Designing a minibinder against an aminoglycoside phosphotransferase domain protein

The target is an aminoglycoside phosphotransferase domain-containing protein from leotiomyceta, possibly just one domain of it.

Target sequence: MQVARRAGLPVPRVICYGEHTDTPHAPVSILMTRVPGKELGQVFESLSDEDKNSILKELKGYLNIIRGWSSPWGGQRICSLQGTSIRSVRLPGHFAGPFESEADFNEYLIRPAWSGGFSSDTEYKDALNRAKMIGSLPHRAVFTHGDLKHHNILVQGGKITGFLDWESAGWYPEYWDFTTALRFTQEDFWWYSFVIKLGGDSYLAEMDCEKALTSLTGASYYW

Starting binder, 64 residues: DDDDYEVIGYSKIFDQNGKPYLLVLYYRFDEDDDVHILLLKIYDIDGEVVLQLKGSSSNSFLKN

The site spans a target helix carrying Y62 and I65, strands carrying F143, F163 and W171, and loops carrying P10, W69 and W166. The binder meets it with four strands and a short helix. All structures and changes in binding here are computed, and none has been checked by experiment. Mutations are always in the binder, and target residues are marked as such.

1. Y5→M, Y10→F and D15→Y go into the starting design. Y5 has no stable partner, Y10 rests against target M32 and V35, and D15 grazes target Q82. The predicted consequence for complex formation is a large loss. No reliable bound arrangement emerges, so contacts cannot tell us which mutation is responsible.

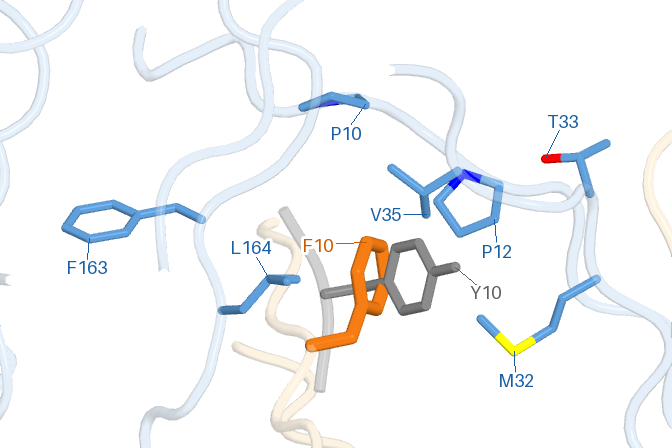
Y10→F near target M32 and V35, with the old side chain gray, the new one orange and target residues blue. Here and below, any dashes link polar atoms that lie close in one sampled model; the discussion ignores those that don't recur across predictions.

2. L23→Y, L51→I and L53→R replace three strand leucines. L23 touches target W166, L51 meets target L81, and L53 sits among target W69, F143 and W171. The result is a much worse predicted binder. In a shifted pose, Y23 and I51 keep their partners, but R53 leaves target F143 and W171 and hydrogen-bonds to the backbone of target S70. A charge probably suits this aromatic cluster poorly.

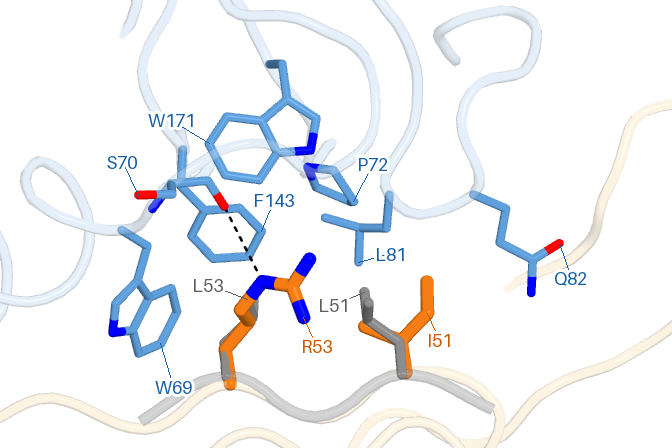
L53→R and L51→I with target W69, S70, L81, F143 and W171.

3. Y5→E and L22→S change residues without lasting contacts, while L25→I alters a second-strand contact with target F163 and W166. For binding, the set is predicted to be harmful. The binder moves, I25 reaches only target W166, and I8 trades target T161 for Y62. Branching closer to the backbone may make isoleucine a poorer fit across the two rings.

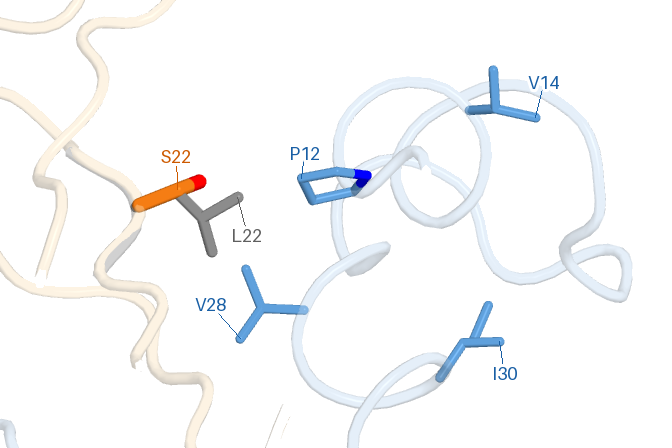
L22→S beside target P12, V14, V28 and I30.

4. I13→R, L38→F and L53→A fall on three different strands. I13 brushes target L81, W166 and E167, L38 lies against target Y62 and I65, and L53 occupies the aromatic cluster. Modelled complex formation suffers badly, with no dependable pose, and the starting design remains the running best. Alanine could leave a cavity and phenylalanine could crowd the target helix, but neither effect is isolated.

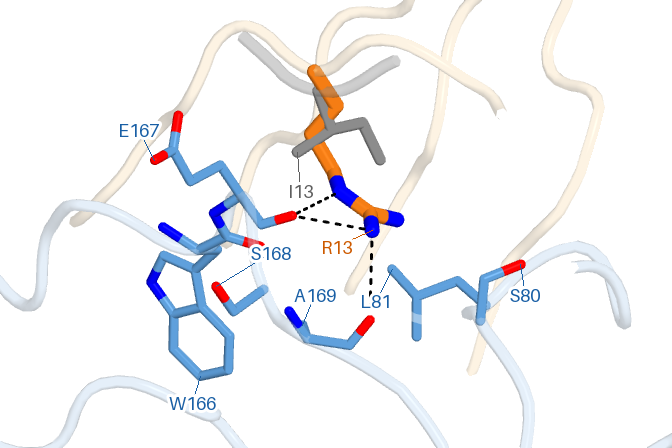
I13→R near target L81, W166 and E167.

5. E6→R, Y27→H and L62→I come next. E6, on the first strand, has no regular partner, Y27 leans on target Y62, and L62 in the binder's helix touches target E58. This is a better predicted binder, and it becomes the running best. R6 forms a salt bridge with target E58 and a hydrogen bond to the backbone of target I160. H27 adds a hydrogen bond to target Y62, and I62 settles against target K57 and G61. The pose also shifts, bringing Y5 onto target L9 and Y26 onto target P10. The new polar pairings plausibly help, although the credit belongs to the set.

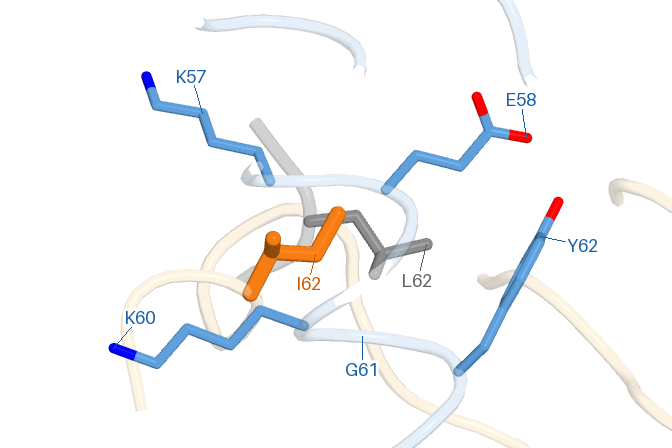
L62→I alongside target K57, E58 and G61.

6. G9→Y, L40→T and K41→P are made on this new background. G9 lies just within reach of target F163 and L164, L40 contacts target W69 and F143, and K41 skims target L9. The expected effect on binding is very harmful, and the variant cannot be placed with confidence. Tyrosine may not fit, threonine offers less nonpolar surface, and proline could disrupt the third strand.

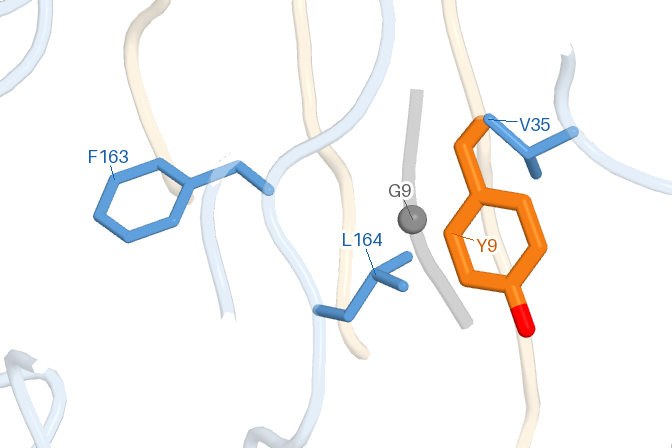
G9→Y, overlaid on the earlier design's pose, with target V35, F163 and L164.

7. Y21→L changes a contact with target Q82, D46→V a loop residue with no fixed partner, and N64→L the terminal residue, which grazes target K60. The prediction for complex formation is essentially no difference, so the mutations are not kept. The pose shifts, L21 still meets target Q82, and L64 lies against target N53, L56 and K57. Extra packing at a probably mobile chain end may be worth little.

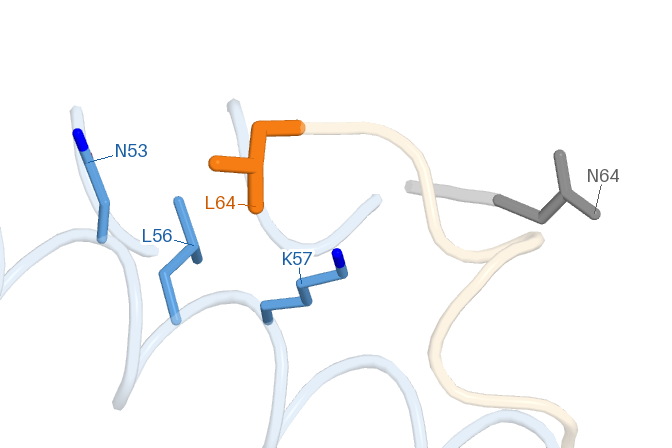
N64→L with target N53, L56 and K57, the old binder overlaid on the new pose.

8. L38→M alters the contact with target Y62 and I65, while G47→I and G55→L add side chains. G47 is in a loop without stable contacts, and G55 lightly touches target I65 and W69. The prediction is a far worse binder, with no trustworthy pose to inspect. Leucine may lack room at position 55, or losing the glycines may strain the fold.

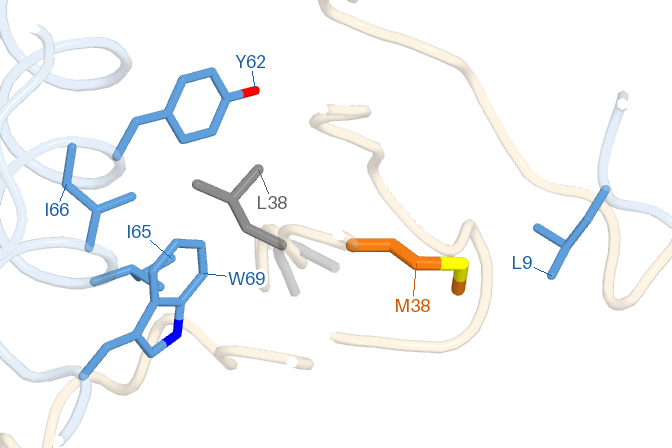
L38→M, overlaid on the earlier design's pose, with target Y62, I65 and W69.

9. Y5→E, R6→L and K41→E make the binder more negative. Y5 rests on target L9, K41 brushes it, and R6 bonds to target E58 and I160. For modelled binding, this is severely harmful. The binder shifts, neither E5 nor L6 holds a contact, and E41 only grazes target A4. Leucine cannot reproduce arginine's polar bonds, and glutamate is a poor partner for target L9, so both may contribute.

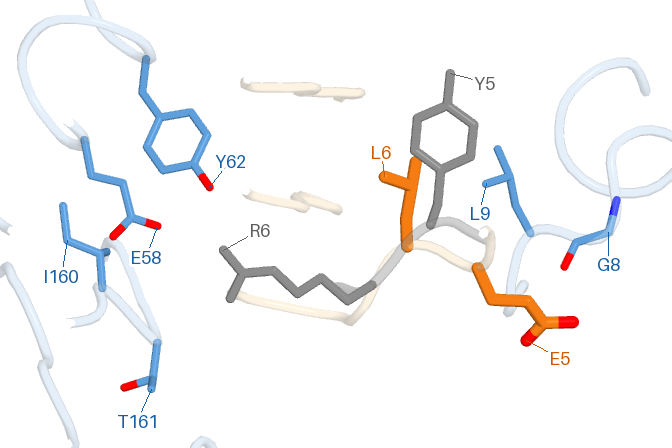
R6→L and Y5→E with target L9, E58 and I160.

10. Y10→T, Q16→R and H27→F each alter an existing contact: Y10 with target M32 and V35, Q16 with target T84, and H27 with target Y62. The computed consequence is a loss in complex formation. T10 and R16 make only glancing contacts, F27 keeps the packing without the hydrogen bond, and R6 loses its salt bridge. Threonine is probably too short to cover the nonpolar patch, and phenylalanine lacks histidine's bonding nitrogens.

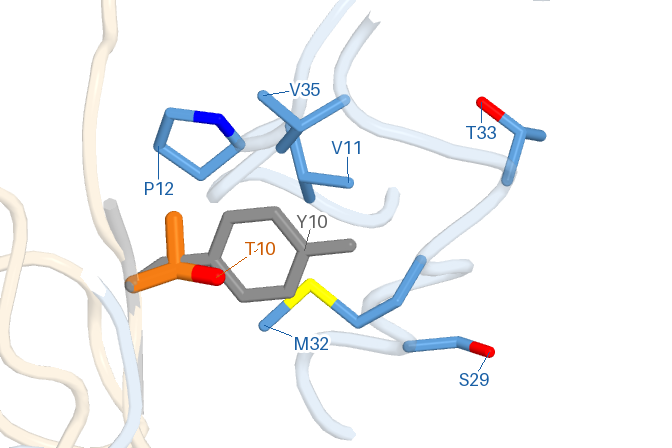
Y10→T near target P12, M32, T33 and V35.

11. K12→L, K41→R and S57→I are all strand mutations. K12 skims target E167, K41 skims target L9, and S57 sits against target I65. The outcome is a better predicted binder, which takes over as the running best. I57 spans target G61 and I65, R41 rests on target L9, and L12 stays peripheral. A shift in pose brings V7 and Y10 onto target P12, and L22 from there onto target V14. Isoleucine may fill the space that target G61 leaves on the helix surface, though it is not tested alone.

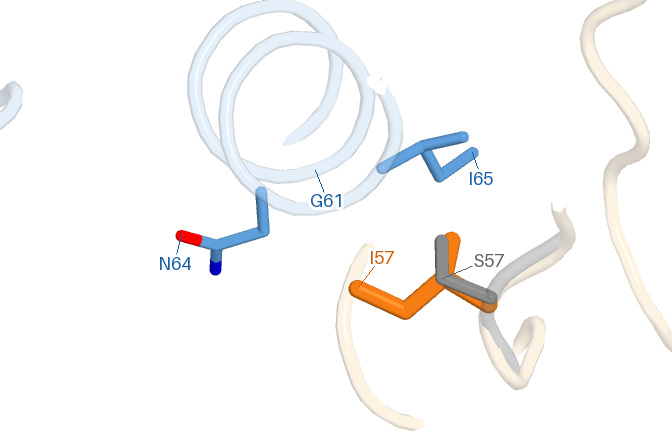
S57→I facing target G61, N64 and I65.

12. G9→V, L38→I and L53→K go into the updated design. G9 grazes target F163 and L164, L38 meets target Y62 and I65, and L53 sits in the aromatic cluster. Predicted complex formation drops sharply. V9 now lies against target F163 and W166, and I38 adds target W69, but K53 gives up target F143 and W171 and bonds to the backbone of target S70. Arginine does the same in trial 2, suggesting that this bond cannot replace a buried leucine.

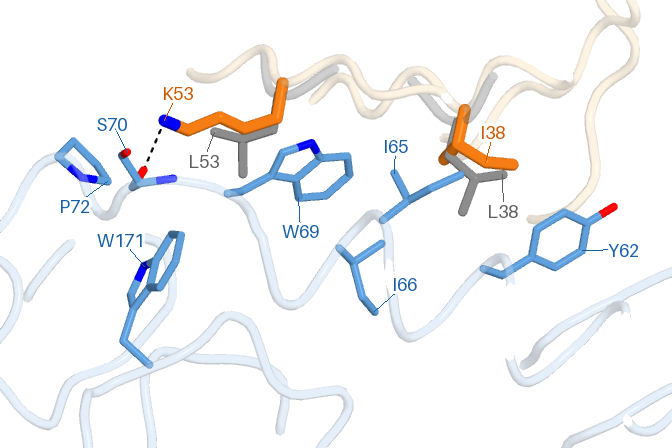
L38→I and L53→K with target Y62, I65, W69, S70 and W171.

13. S11→L, L25→H and D46→S follow. S11 hydrogen-bonds to the backbone of target W166, L25 touches target F163 and W166, and the D46 backbone by now bonds to target R6. For binding, the combination is predicted to be very harmful. L11 and H25 still contact those rings, but the hydrogen bonds at positions 11 and 46 disappear. Those losses, plus a polar histidine in a nonpolar spot, could explain the result.

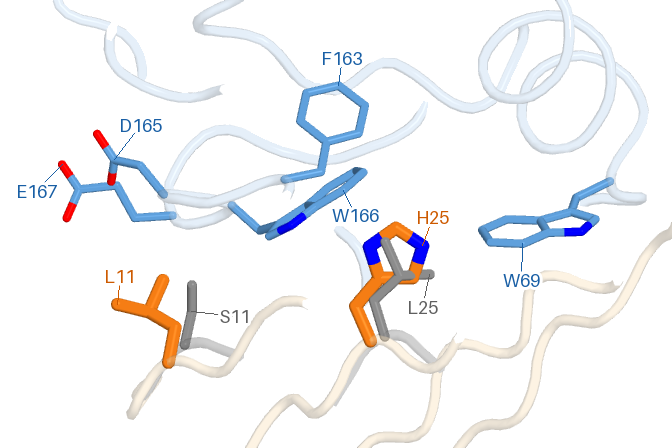
S11→L and L25→H beside target F163, W166 and E167.

14. I8→Q, L23→G and I45→L replace side chains that touch target T161, W166 and M1, respectively. The variant is computed to be a worse binder. Q8 retains the backbone hydrogen bond to target F163 but loses target T161, G23 holds no contact, and L45 still meets target M1. Reduced nonpolar packing at positions 8 and 23 is the likeliest cause.

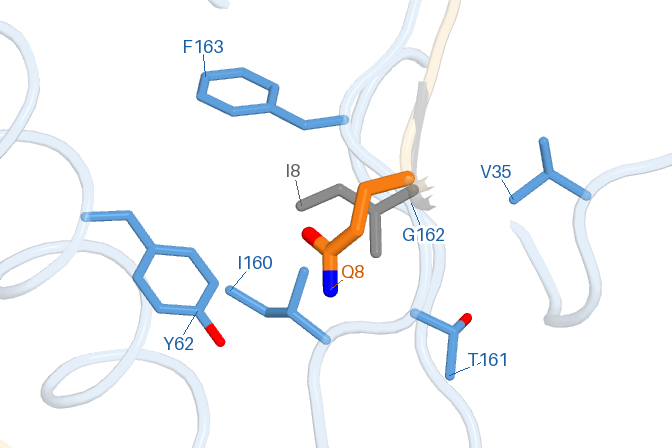
I8→Q with target I160, T161 and F163.

15. Y26→F, D46→Y and I57→L are made together. Y26 lies against target L9 and P10 and bonds to the latter's backbone, D46 bonds to target R6, and I57 covers target G61 and I65. The predicted effect on complex formation is a loss. The pose shifts, F26 moves to target I30, and Y46 loses its hydrogen bond, while L57 keeps the same partners. The missing tyrosine hydroxyl at position 26 may have helped anchor the sheet.

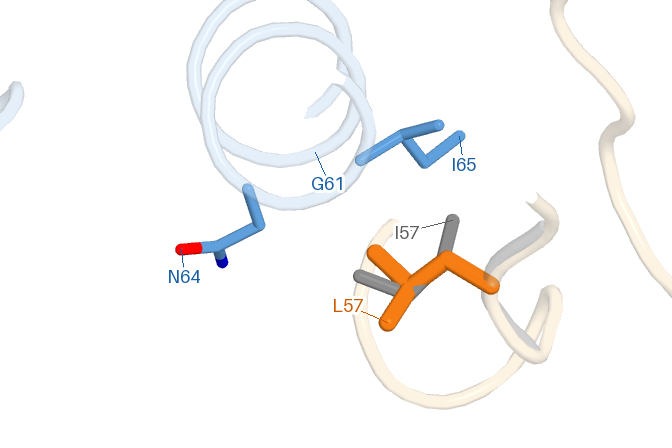
I57→L with target G61, N64 and I65, the old binder overlaid on the new pose.

The best predicted design overall comes from trial 11 and carries E6→R, K12→L, Y27→H, K41→R, S57→I and L62→I.

Final sequence: DDDDYRVIGYSLIFDQNGKPYLLVLYHRFDEDDDVHILLLRIYDIDGEVVLQLKGSISNSFIKN

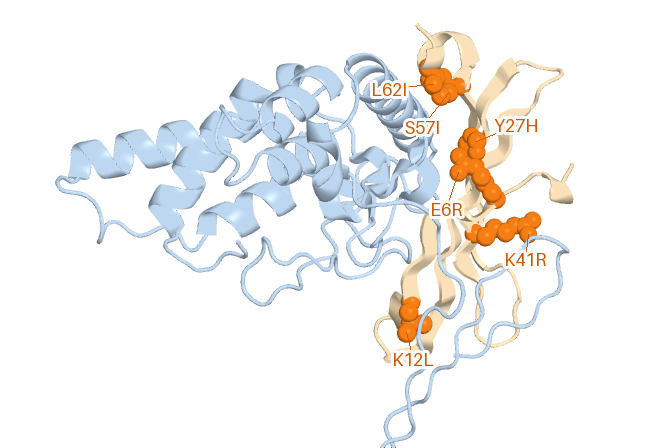
The final complex, with the target pale blue, the binder pale orange and side chains that differ from the start as orange spheres.

The predictions favor a sheet that presents aliphatic side chains to the target's aromatic ones: L53 and L40 at target W69 and F143, L23 and L25 at target W166, and L38 at target Y62. Around that core, they favor isoleucine at binder positions 8 and 57 and tyrosine at 10. Polar groups do best with specific partners, with R6, S11 and Y26 bonding to the target backbone at I160, W166 and P10, and H27 bonding to target Y62.

Because the mutations come in groups, advice on any one position is an inference. Still, the predictions argue against charging or shrinking the core leucines, enlarging G9, putting proline in a strand, or trading those hydrogen bonds for nonpolar bulk.